The target was a peptidoglycan binding-like domain-containing protein from Lachnospiraceae.

Target sequence: MFKVKQIQIGDEGNEVLLLEEILMARKYYSGGLDKSYGPLLDNAVRQYQKDRNGACGEVDGIVGPKTWNDLIAL

Starting antibody Fv, numbered sequentially along each chain: VH: EVQLVESGGGLVQPGGSLRLSCAASGFTISSYAMHWVRQAPGKGLEWVASILVNRGKAYYADSVKGRFTISADTSKNTAYLQMNSLRAEDTAVYYCARDGFTEGYLYFAYWGQGTLVTVSS VL: DIQMTQSPSSLSASVGDRVTITCRASQSISYYLAWYQQKPGKAPKLLIYSADKLQSGVPSRFSGSRSGTDFTLTISSLQPEDFATYYCQQVNNNFYYTFGQGTKVEIK

Folding the sequences together gives this model.
Amino acid sequence: MFKVKQIQIGDEGNEVLLLEEILMARKYYSGGLDKSYGPLLDNAVRQYQKDRNGACGEVDGIVGPKTWNDLIAL
Amino acid sequence: EVQLVESGGGLVQPGGSLRLSCAASGFTISSYAMHWVRQAPGKGLEWVASILVNRGKAYYADSVKGRFTISADTSKNTAYLQMNSLRAEDTAVYYCARDGFTEGYLYFAYWGQGTLVTVSS
Amino acid sequence: DIQMTQSPSSLSASVGDRVTITCRASQSISYYLAWYQQKPGKAPKLLIYSADKLQSGVPSRFSGSRSGTDFTLTISSLQPEDFATYYCQQVNNNFYYTFGQGTKVEIK
Repeated sequence: MFKVKQIQIGDEGNEVLLLEEILMARKYYSGGLDKSYGPLLDNAVRQYQKDRNGACGEVDGIVGPKTWNDLIAL
Repeated sequence: EVQLVESGGGLVQPGGSLRLSCAASGFTISSYAMHWVRQAPGKGLEWVASILVNRGKAYYADSVKGRFTISADTSKNTAYLQMNSLRAEDTAVYYCARDGFTEGYLYFAYWGQGTLVTVSS
Repeated sequence: DIQMTQSPSSLSASVGDRVTITCRASQSISYYLAWYQQKPGKAPKLLIYSADKLQSGVPSRFSGSRSGTDFTLTISSLQPEDFATYYCQQVNNNFYYTFGQGTKVEIK
């Protein structure tokens, strides 16, 4: 399986760019759209996961199936 | 107890090399970023290098890029800073640091006590 | 590069005084700023993260605030153990951290 797979700190690519764009639009991320999962994007994911009150699973800075589903569902 | 202990500092001539070690205890470094920060005598703090230990990705300040290499050995729970082509301006106390977990990799919550590197003829 | 400018470079104060230290970023860094305390011969100690959040174990007399690119560390009632050098640090650049030049707080 592929597409919208789990991504985390240190990953690069188009899935990272998609995440950057979504979190920027939702005012969690203000860094560059550089396809690089850095500490700022990691922090933005953690803040988003905290605000979702368990809907994303653990607050771990990792975008797995639960976090992706929540992000995409709006 | 999270503890970080730096070693390997000393006196070295310009153009020489040193390898610093940061032995970690109380946690496993594989889950963290490890950082080196230096402080020249009487001066402020300067970030030097970082490594994402589980990803093996390293980042360097422009002032040391190409001369210094950060690495980690998870079997020894130790981070390293290999310093080559040393210059007088590299003279400093070198600290290692770890993030605090709560905010991911951004904030340096744990520090060692530092090791002095003196680069002098 | 993001430059961090602290003011003042040093100050003298008495125990019990309210002390304010300012750090200005050369560009927007959002809330991505930390404050550290360093005593002579010791490693820095994290005080404040995310501009205004108190690190565990740090006394509540320390607080941080942000107005645009201006960041303030306040010590509400200076204690003898607070005589140290204070550094701000921006963390808005993905592993490319920048510290301010420091503010030395001395006893009057």

All structures and outcomes here were predicted rather than measured, and real binding may differ.

The first mutant carried heavy-chain L106D and was predicted to bind the target far less readily than the starting design. The leucine, in CDR-H3, had rested against target P39 and N43, and with aspartate there the antibody could not be placed reliably. A short, charged side chain was probably a poor partner for the nonpolar proline ring.

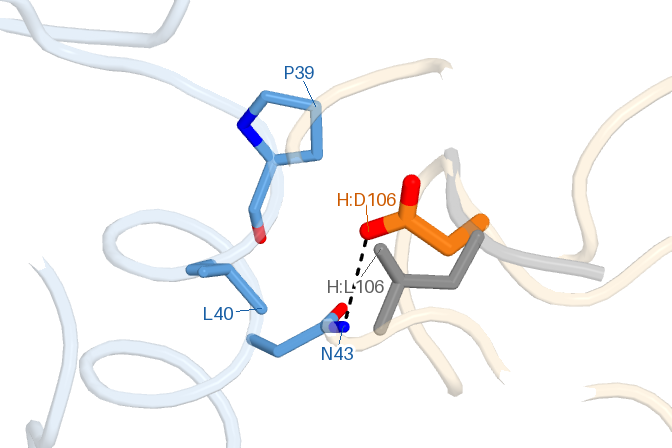
Heavy-chain L106D near target P39, L40 and N43, with the old side chain gray, the new one orange and target residues blue. Throughout, dashed lines are the polar contacts of just the one model drawn; the discussion ignores those that don't recur across predictions.

Against the starting design, heavy-chain A33I was predicted to bind tighter, and it became the incumbent. The CDR-H1 alanine had made no lasting contact, while isoleucine just reached target I9. Elsewhere, light-chain N93 gained hydrogen bonds to target Y29 and D34, though some contacts went, including the bond from heavy-chain E103 to target Q47. The benefit may have come as much from this resettling as from the added hydrophobic touch.

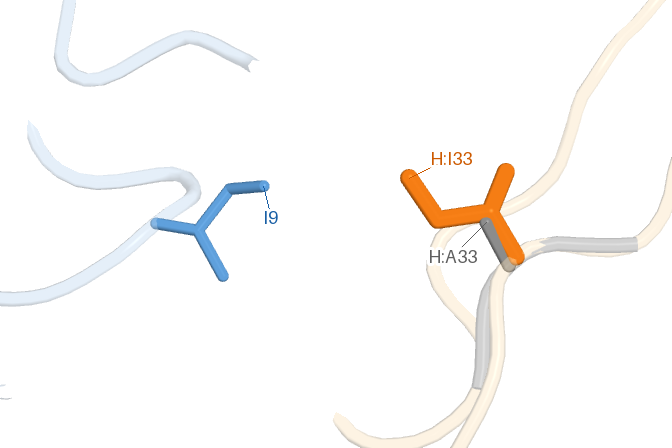
Heavy-chain A33I beside target I9.

Once light-chain Y32V/N93L was made, the modelled interaction was severely undermined. Y32, in CDR-L1, had covered target L40 and hydrogen-bonded to target N43. N93, in CDR-L3, had bonded to target Y29 and D34 and to the target backbone at S36, G38, L40 and L41. Neither new side chain could form hydrogen bonds, which may explain why no credible complex emerged, although the two effects could not be separated.

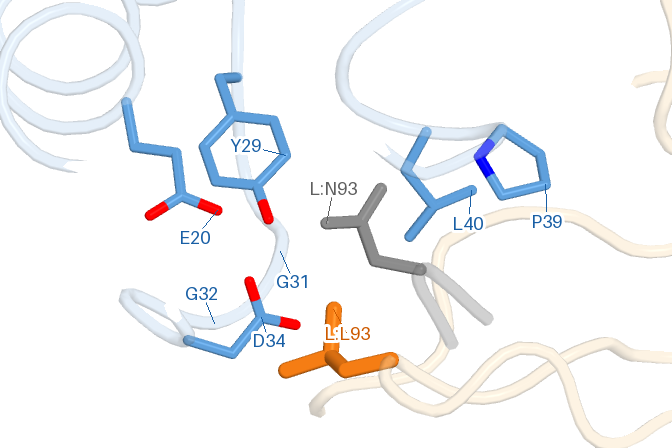
Light-chain N93L laid onto the earlier design's pose, near target residues including Y29, D34, P39 and L40.

With heavy-chain L106E and light-chain N93Y, the antibody was expected to bind far less readily than the incumbent. Glutamate put a charge where leucine had lain against target P39, L40 and N43, and tyrosine put a large ring where a compact amide had bonded to the target backbone. Either could have accounted for the lack of a dependable binding arrangement.

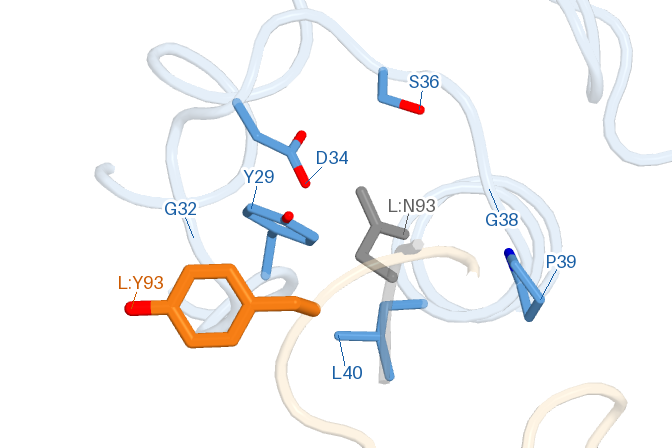
Light-chain N93Y among target residues including Y29, D34, S36 and G38.

The light-chain Y31T mutant and the incumbent were predicted to bind about equally, so the incumbent stayed. This CDR-L1 tyrosine had only grazed target N43, and threonine made no consistent contact. The ring apparently contributed little.

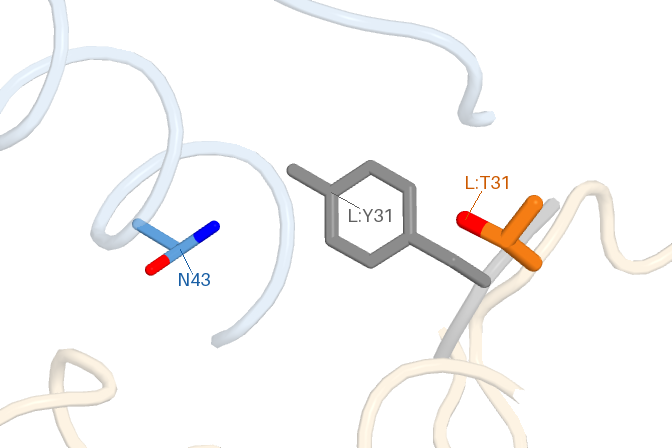
Light-chain Y31T near target N43.

After light-chain Y32L/N93A, the computed interaction was much weaker. Leucine kept some hydrophobic bulk at the position facing target L40 but lacked the tyrosine's hydroxyl, and alanine removed the amide that had sat among target Y29, D34 and the nearby backbone. Again the complex could not be modelled with confidence. Crowding at light-chain 93 was an unlikely cause this time, which pointed to lost interactions at one or both sites.

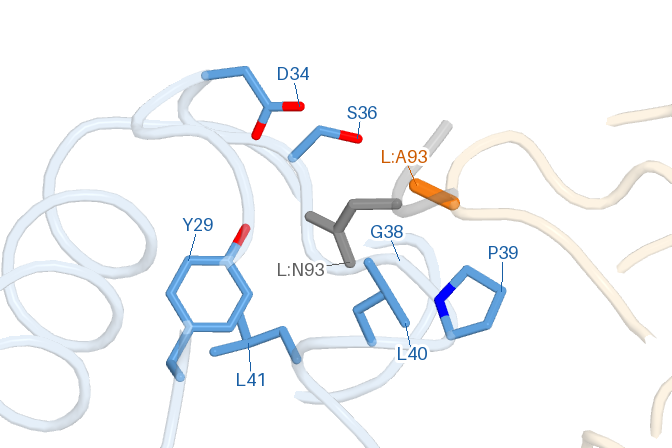
Light-chain N93A with target Y29, D34, S36 and G38 through L41.

Given light-chain V91T, the antibody was predicted to bind far less readily. The CDR-L3 valine had brushed target P39 and L40, whereas threonine brushed only L40. Despite some new contacts elsewhere, light-chain N93 lost its hydrogen bonds to target Y29 and D34. Threonine has nearly the shape of valine, so the added polarity may have unsettled the loop beside this nonpolar patch.

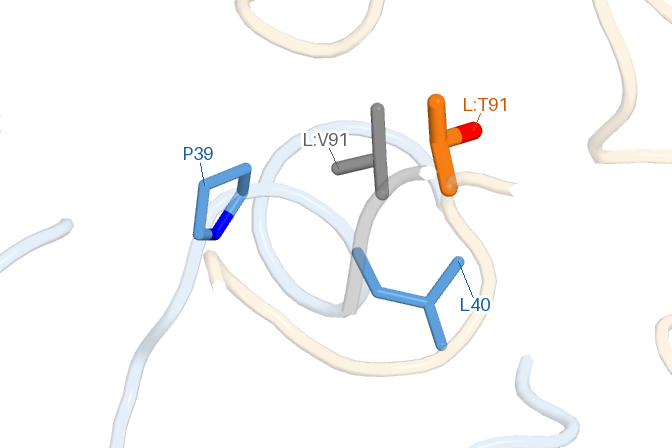
Light-chain V91T beside target P39 and L40.

Compared with the incumbent, light-chain Y32W gave much weaker predicted binding. Tryptophan still lay against target L40, but the hydrogen bond to target N43 was gone. Light-chain N93 also lost its packing against target Y29 and its bonds to the backbone of target S36 and G38. The larger ring seemed to disturb the fit of the neighbouring loop.

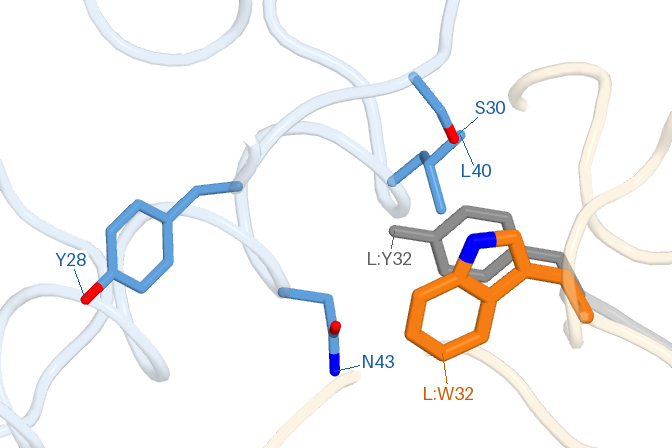
Light-chain Y32W with target Y28, S30, L40 and N43.

When heavy-chain L106D was combined with light-chain N93Y, the modelled interaction was badly undermined. The pair replaced both the leucine on target P39, L40 and N43 and the asparagine bonded to target Y29 and D34, leaving no trustworthy placement. Because the aspartate had been very damaging alone, this said little about the tyrosine.

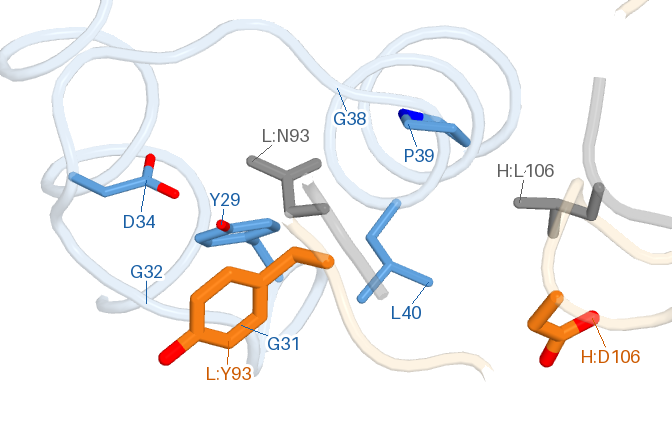
Light-chain N93Y and heavy-chain L106D, with target residues including Y29, D34, P39 and L40.

Carrying heavy-chain L52I/N54S, the antibody was expected to bind more readily, and both mutations joined A33I in the incumbent. In CDR-H2, isoleucine leaned on target I9 just as leucine had, while neither asparagine nor serine at position 54 held a steady contact. The contacts did not explain the gain.

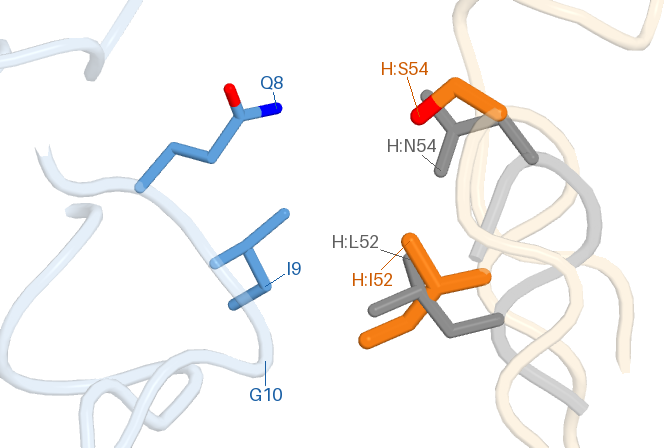
Heavy-chain L52I/N54S near target Q8, I9 and G10.

Set against this new incumbent, the heavy-chain I52L reversion was predicted to bind about the same. Leucine still met target I9, although heavy-chain Y105 came away from target I9 and D42. Either aliphatic residue seemed to serve, which suggested that heavy-chain N54S had supplied much of the previous gain. The incumbent kept its isoleucine.

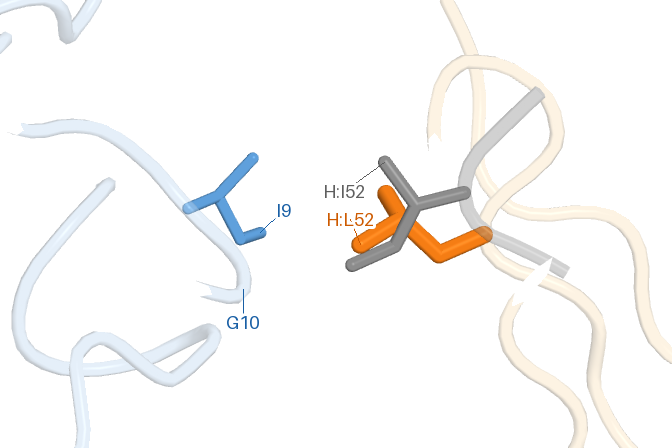
Heavy-chain I52L beside target I9 and G10.

Once light-chain V91Y was introduced, the computed interaction weakened greatly. Valine had lightly touched target P39 and L40, but tyrosine touched only L40, and the antibody shifted on the target. Heavy-chain I33 now reached target P39, while heavy-chain Y105 lost target I9 and D42 and heavy-chain L106 lost target N43. Together with the threonine result, this implied a position that needed something both compact and nonpolar.

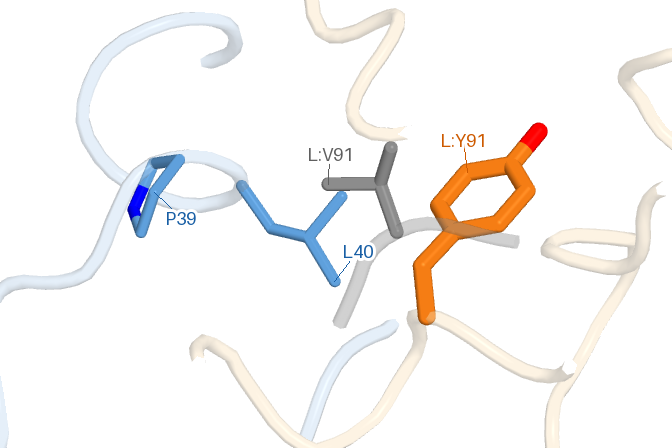
Light-chain V91Y beside target P39 and L40.

With light-chain S30G, the antibody was predicted to bind less readily. The CDR-L1 serine had hydrogen-bonded to the target's own S30, and glycine kept no stable contact. Losing the hydroxyl was the simplest explanation, though glycine may also have loosened the loop.

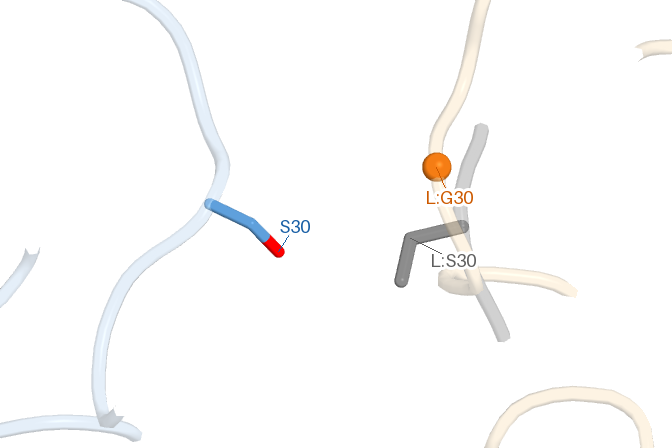
Light-chain S30G opposite target S30.

Relative to the incumbent, the light-chain N92D mutant was predicted to bind tighter, and the mutation was carried forward. Both residues only skimmed target P39 and L40, but their CDR-L3 neighbours gained contacts. Light-chain V91 settled onto target P39, light-chain N93 added a backbone hydrogen bond to target S36, and light-chain N94 bonded to target D34. Heavy-chain L106 gave up target L40. Aspartate plausibly helped by favouring a loop shape that matched the target.

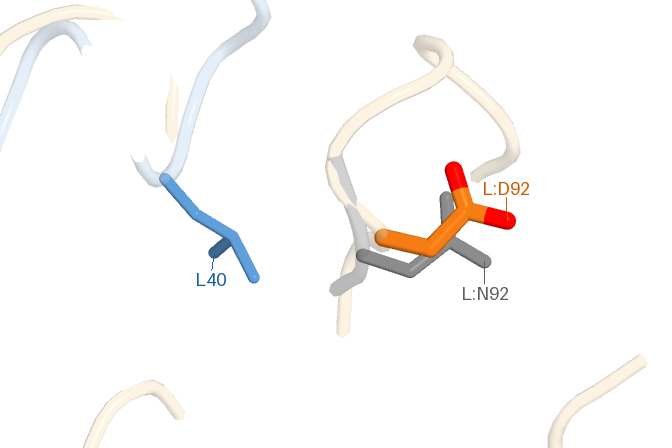
Light-chain N92D near target L40.

After heavy-chain L106F, the modelled interaction was weaker. Leucine had covered target P39 and N43, whereas phenylalanine kept P39 and reached target I9 and D42 instead of N43. Heavy-chain Y105 lost those same two partners, so the larger ring appeared to take over its neighbour's contacts rather than add to the interface.

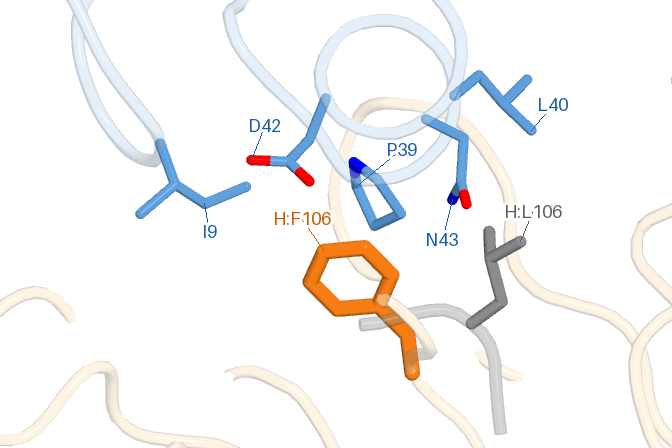
Heavy-chain L106F with target I9, P39, L40, D42 and N43.

Bearing heavy-chain D99T, the antibody was expected to bind less readily. Neither residue at this CDR-H3 position contacted the target consistently, yet the interface rearranged. Among other changes, heavy-chain Y105 traded target I9 for target R46, and light-chain Y32 left target N43 and bonded to the backbone of target S30. The aspartate may have supported the loop from within.

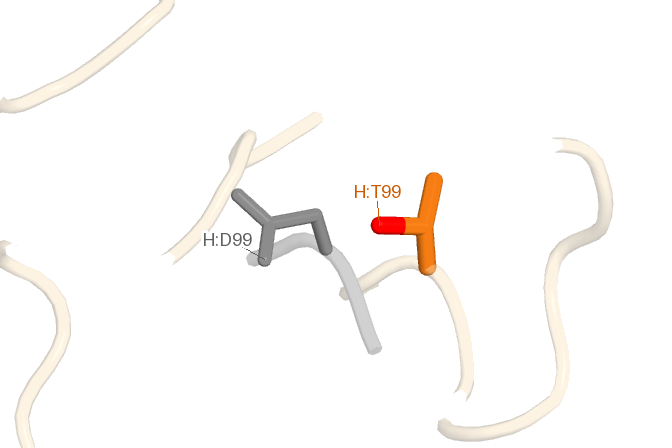
Heavy-chain D99T, with no target residue close enough to draw.

The light-chain Y96L mutant roughly matched the incumbent in predicted binding and was not adopted. Neither side chain at this CDR-L3 position had a lasting contact with the target, and the aromatic ring seemed dispensable.

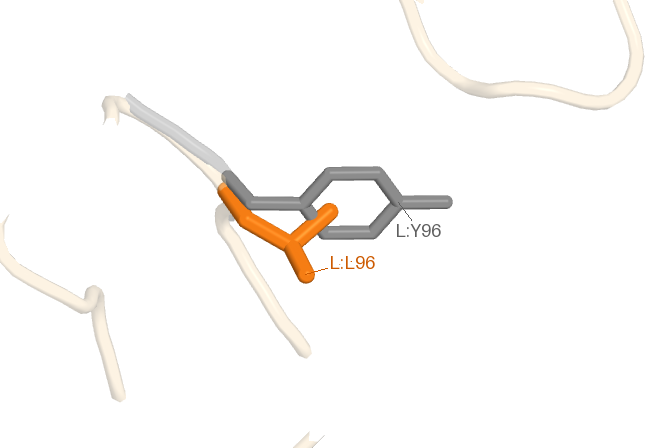
Light-chain Y96L, with no target residue near enough to show.

Once light-chain D92I was made, the predicted interaction was sharply undermined. Aspartate had grazed target P39 and L40, while isoleucine grazed only L40. Heavy-chain I33 gained packing against target I9, but light-chain Y32, V91 and N93 lost theirs against target N43, P39 and Y29, respectively. A branched hydrophobe probably could not maintain the loop shape that asparagine allowed and aspartate favoured.

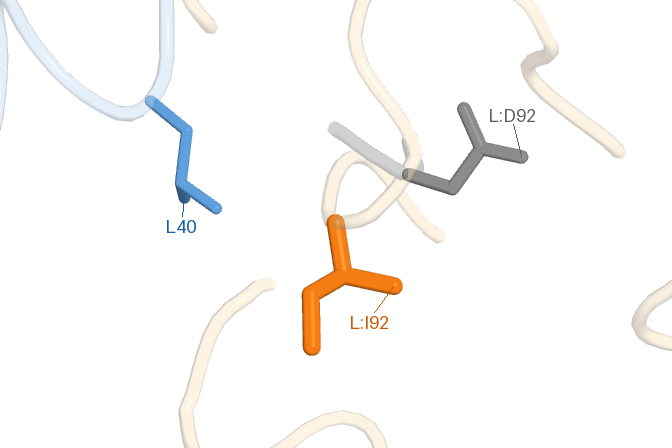
Light-chain D92I near target L40, with the old binder laid onto the new pose.

The best design overall combined heavy-chain A33I/L52I/N54S with light-chain N92D. It had a confidently modelled interface and was predicted to bind far better than the starting antibody.

Final sequence: VH: EVQLVESGGGLVQPGGSLRLSCAASGFTISSYIMHWVRQAPGKGLEWVASIIVSRGKAYYADSVKGRFTISADTSKNTAYLQMNSLRAEDTAVYYCARDGFTEGYLYFAYWGQGTLVTVSS VL: DIQMTQSPSSLSASVGDRVTITCRASQSISYYLAWYQQKPGKAPKLLIYSADKLQSGVPSRFSGSRSGTDFTLTISSLQPEDFATYYCQQVDNNFYYTFGQGTKVEIK

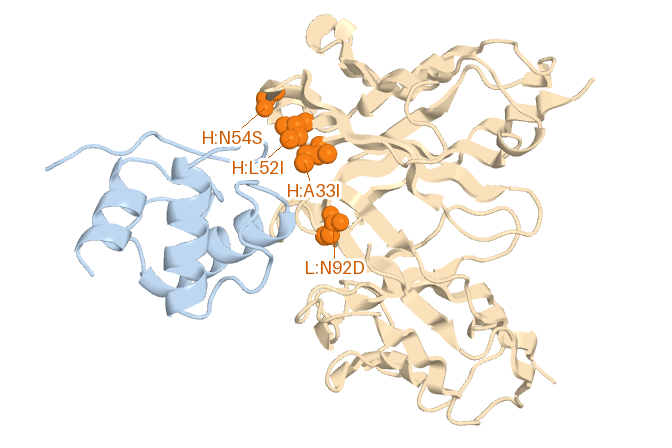
The whole final complex, with the target pale blue, the binder pale orange and side chains that differ from the start as orange spheres.

The predictions favoured a binder that covered target I9, P39 and L40 with well-fitted nonpolar groups and made hydrogen bonds around them. On the heavy chain, that meant isoleucine at 33, isoleucine or leucine at 52 and leucine at 106. On the light chain, it meant serine at 30, tyrosine at 32 and valine at 91. Light-chain N93 looked like the polar anchor, bonding to target Y29, D34 and the nearby backbone, though it was never mutated alone. Other contacts went untested: heavy-chain R55 and K57 formed salt bridges with target D11 and E12, heavy-chain Y105 and light-chain F95 added aromatic packing, and light-chain N94 bonded to target D34 and S36.

Residues with little or no direct contact mattered too, with the predictions preferring aspartate at light-chain 92 and heavy-chain 99, and probably serine at heavy-chain 54. They disfavoured a negative charge or a phenyl ring at heavy-chain 106, tryptophan at light-chain 32, added polarity or bulk at light-chain 91, and changes that loosened the hold of light-chain N93 on the target.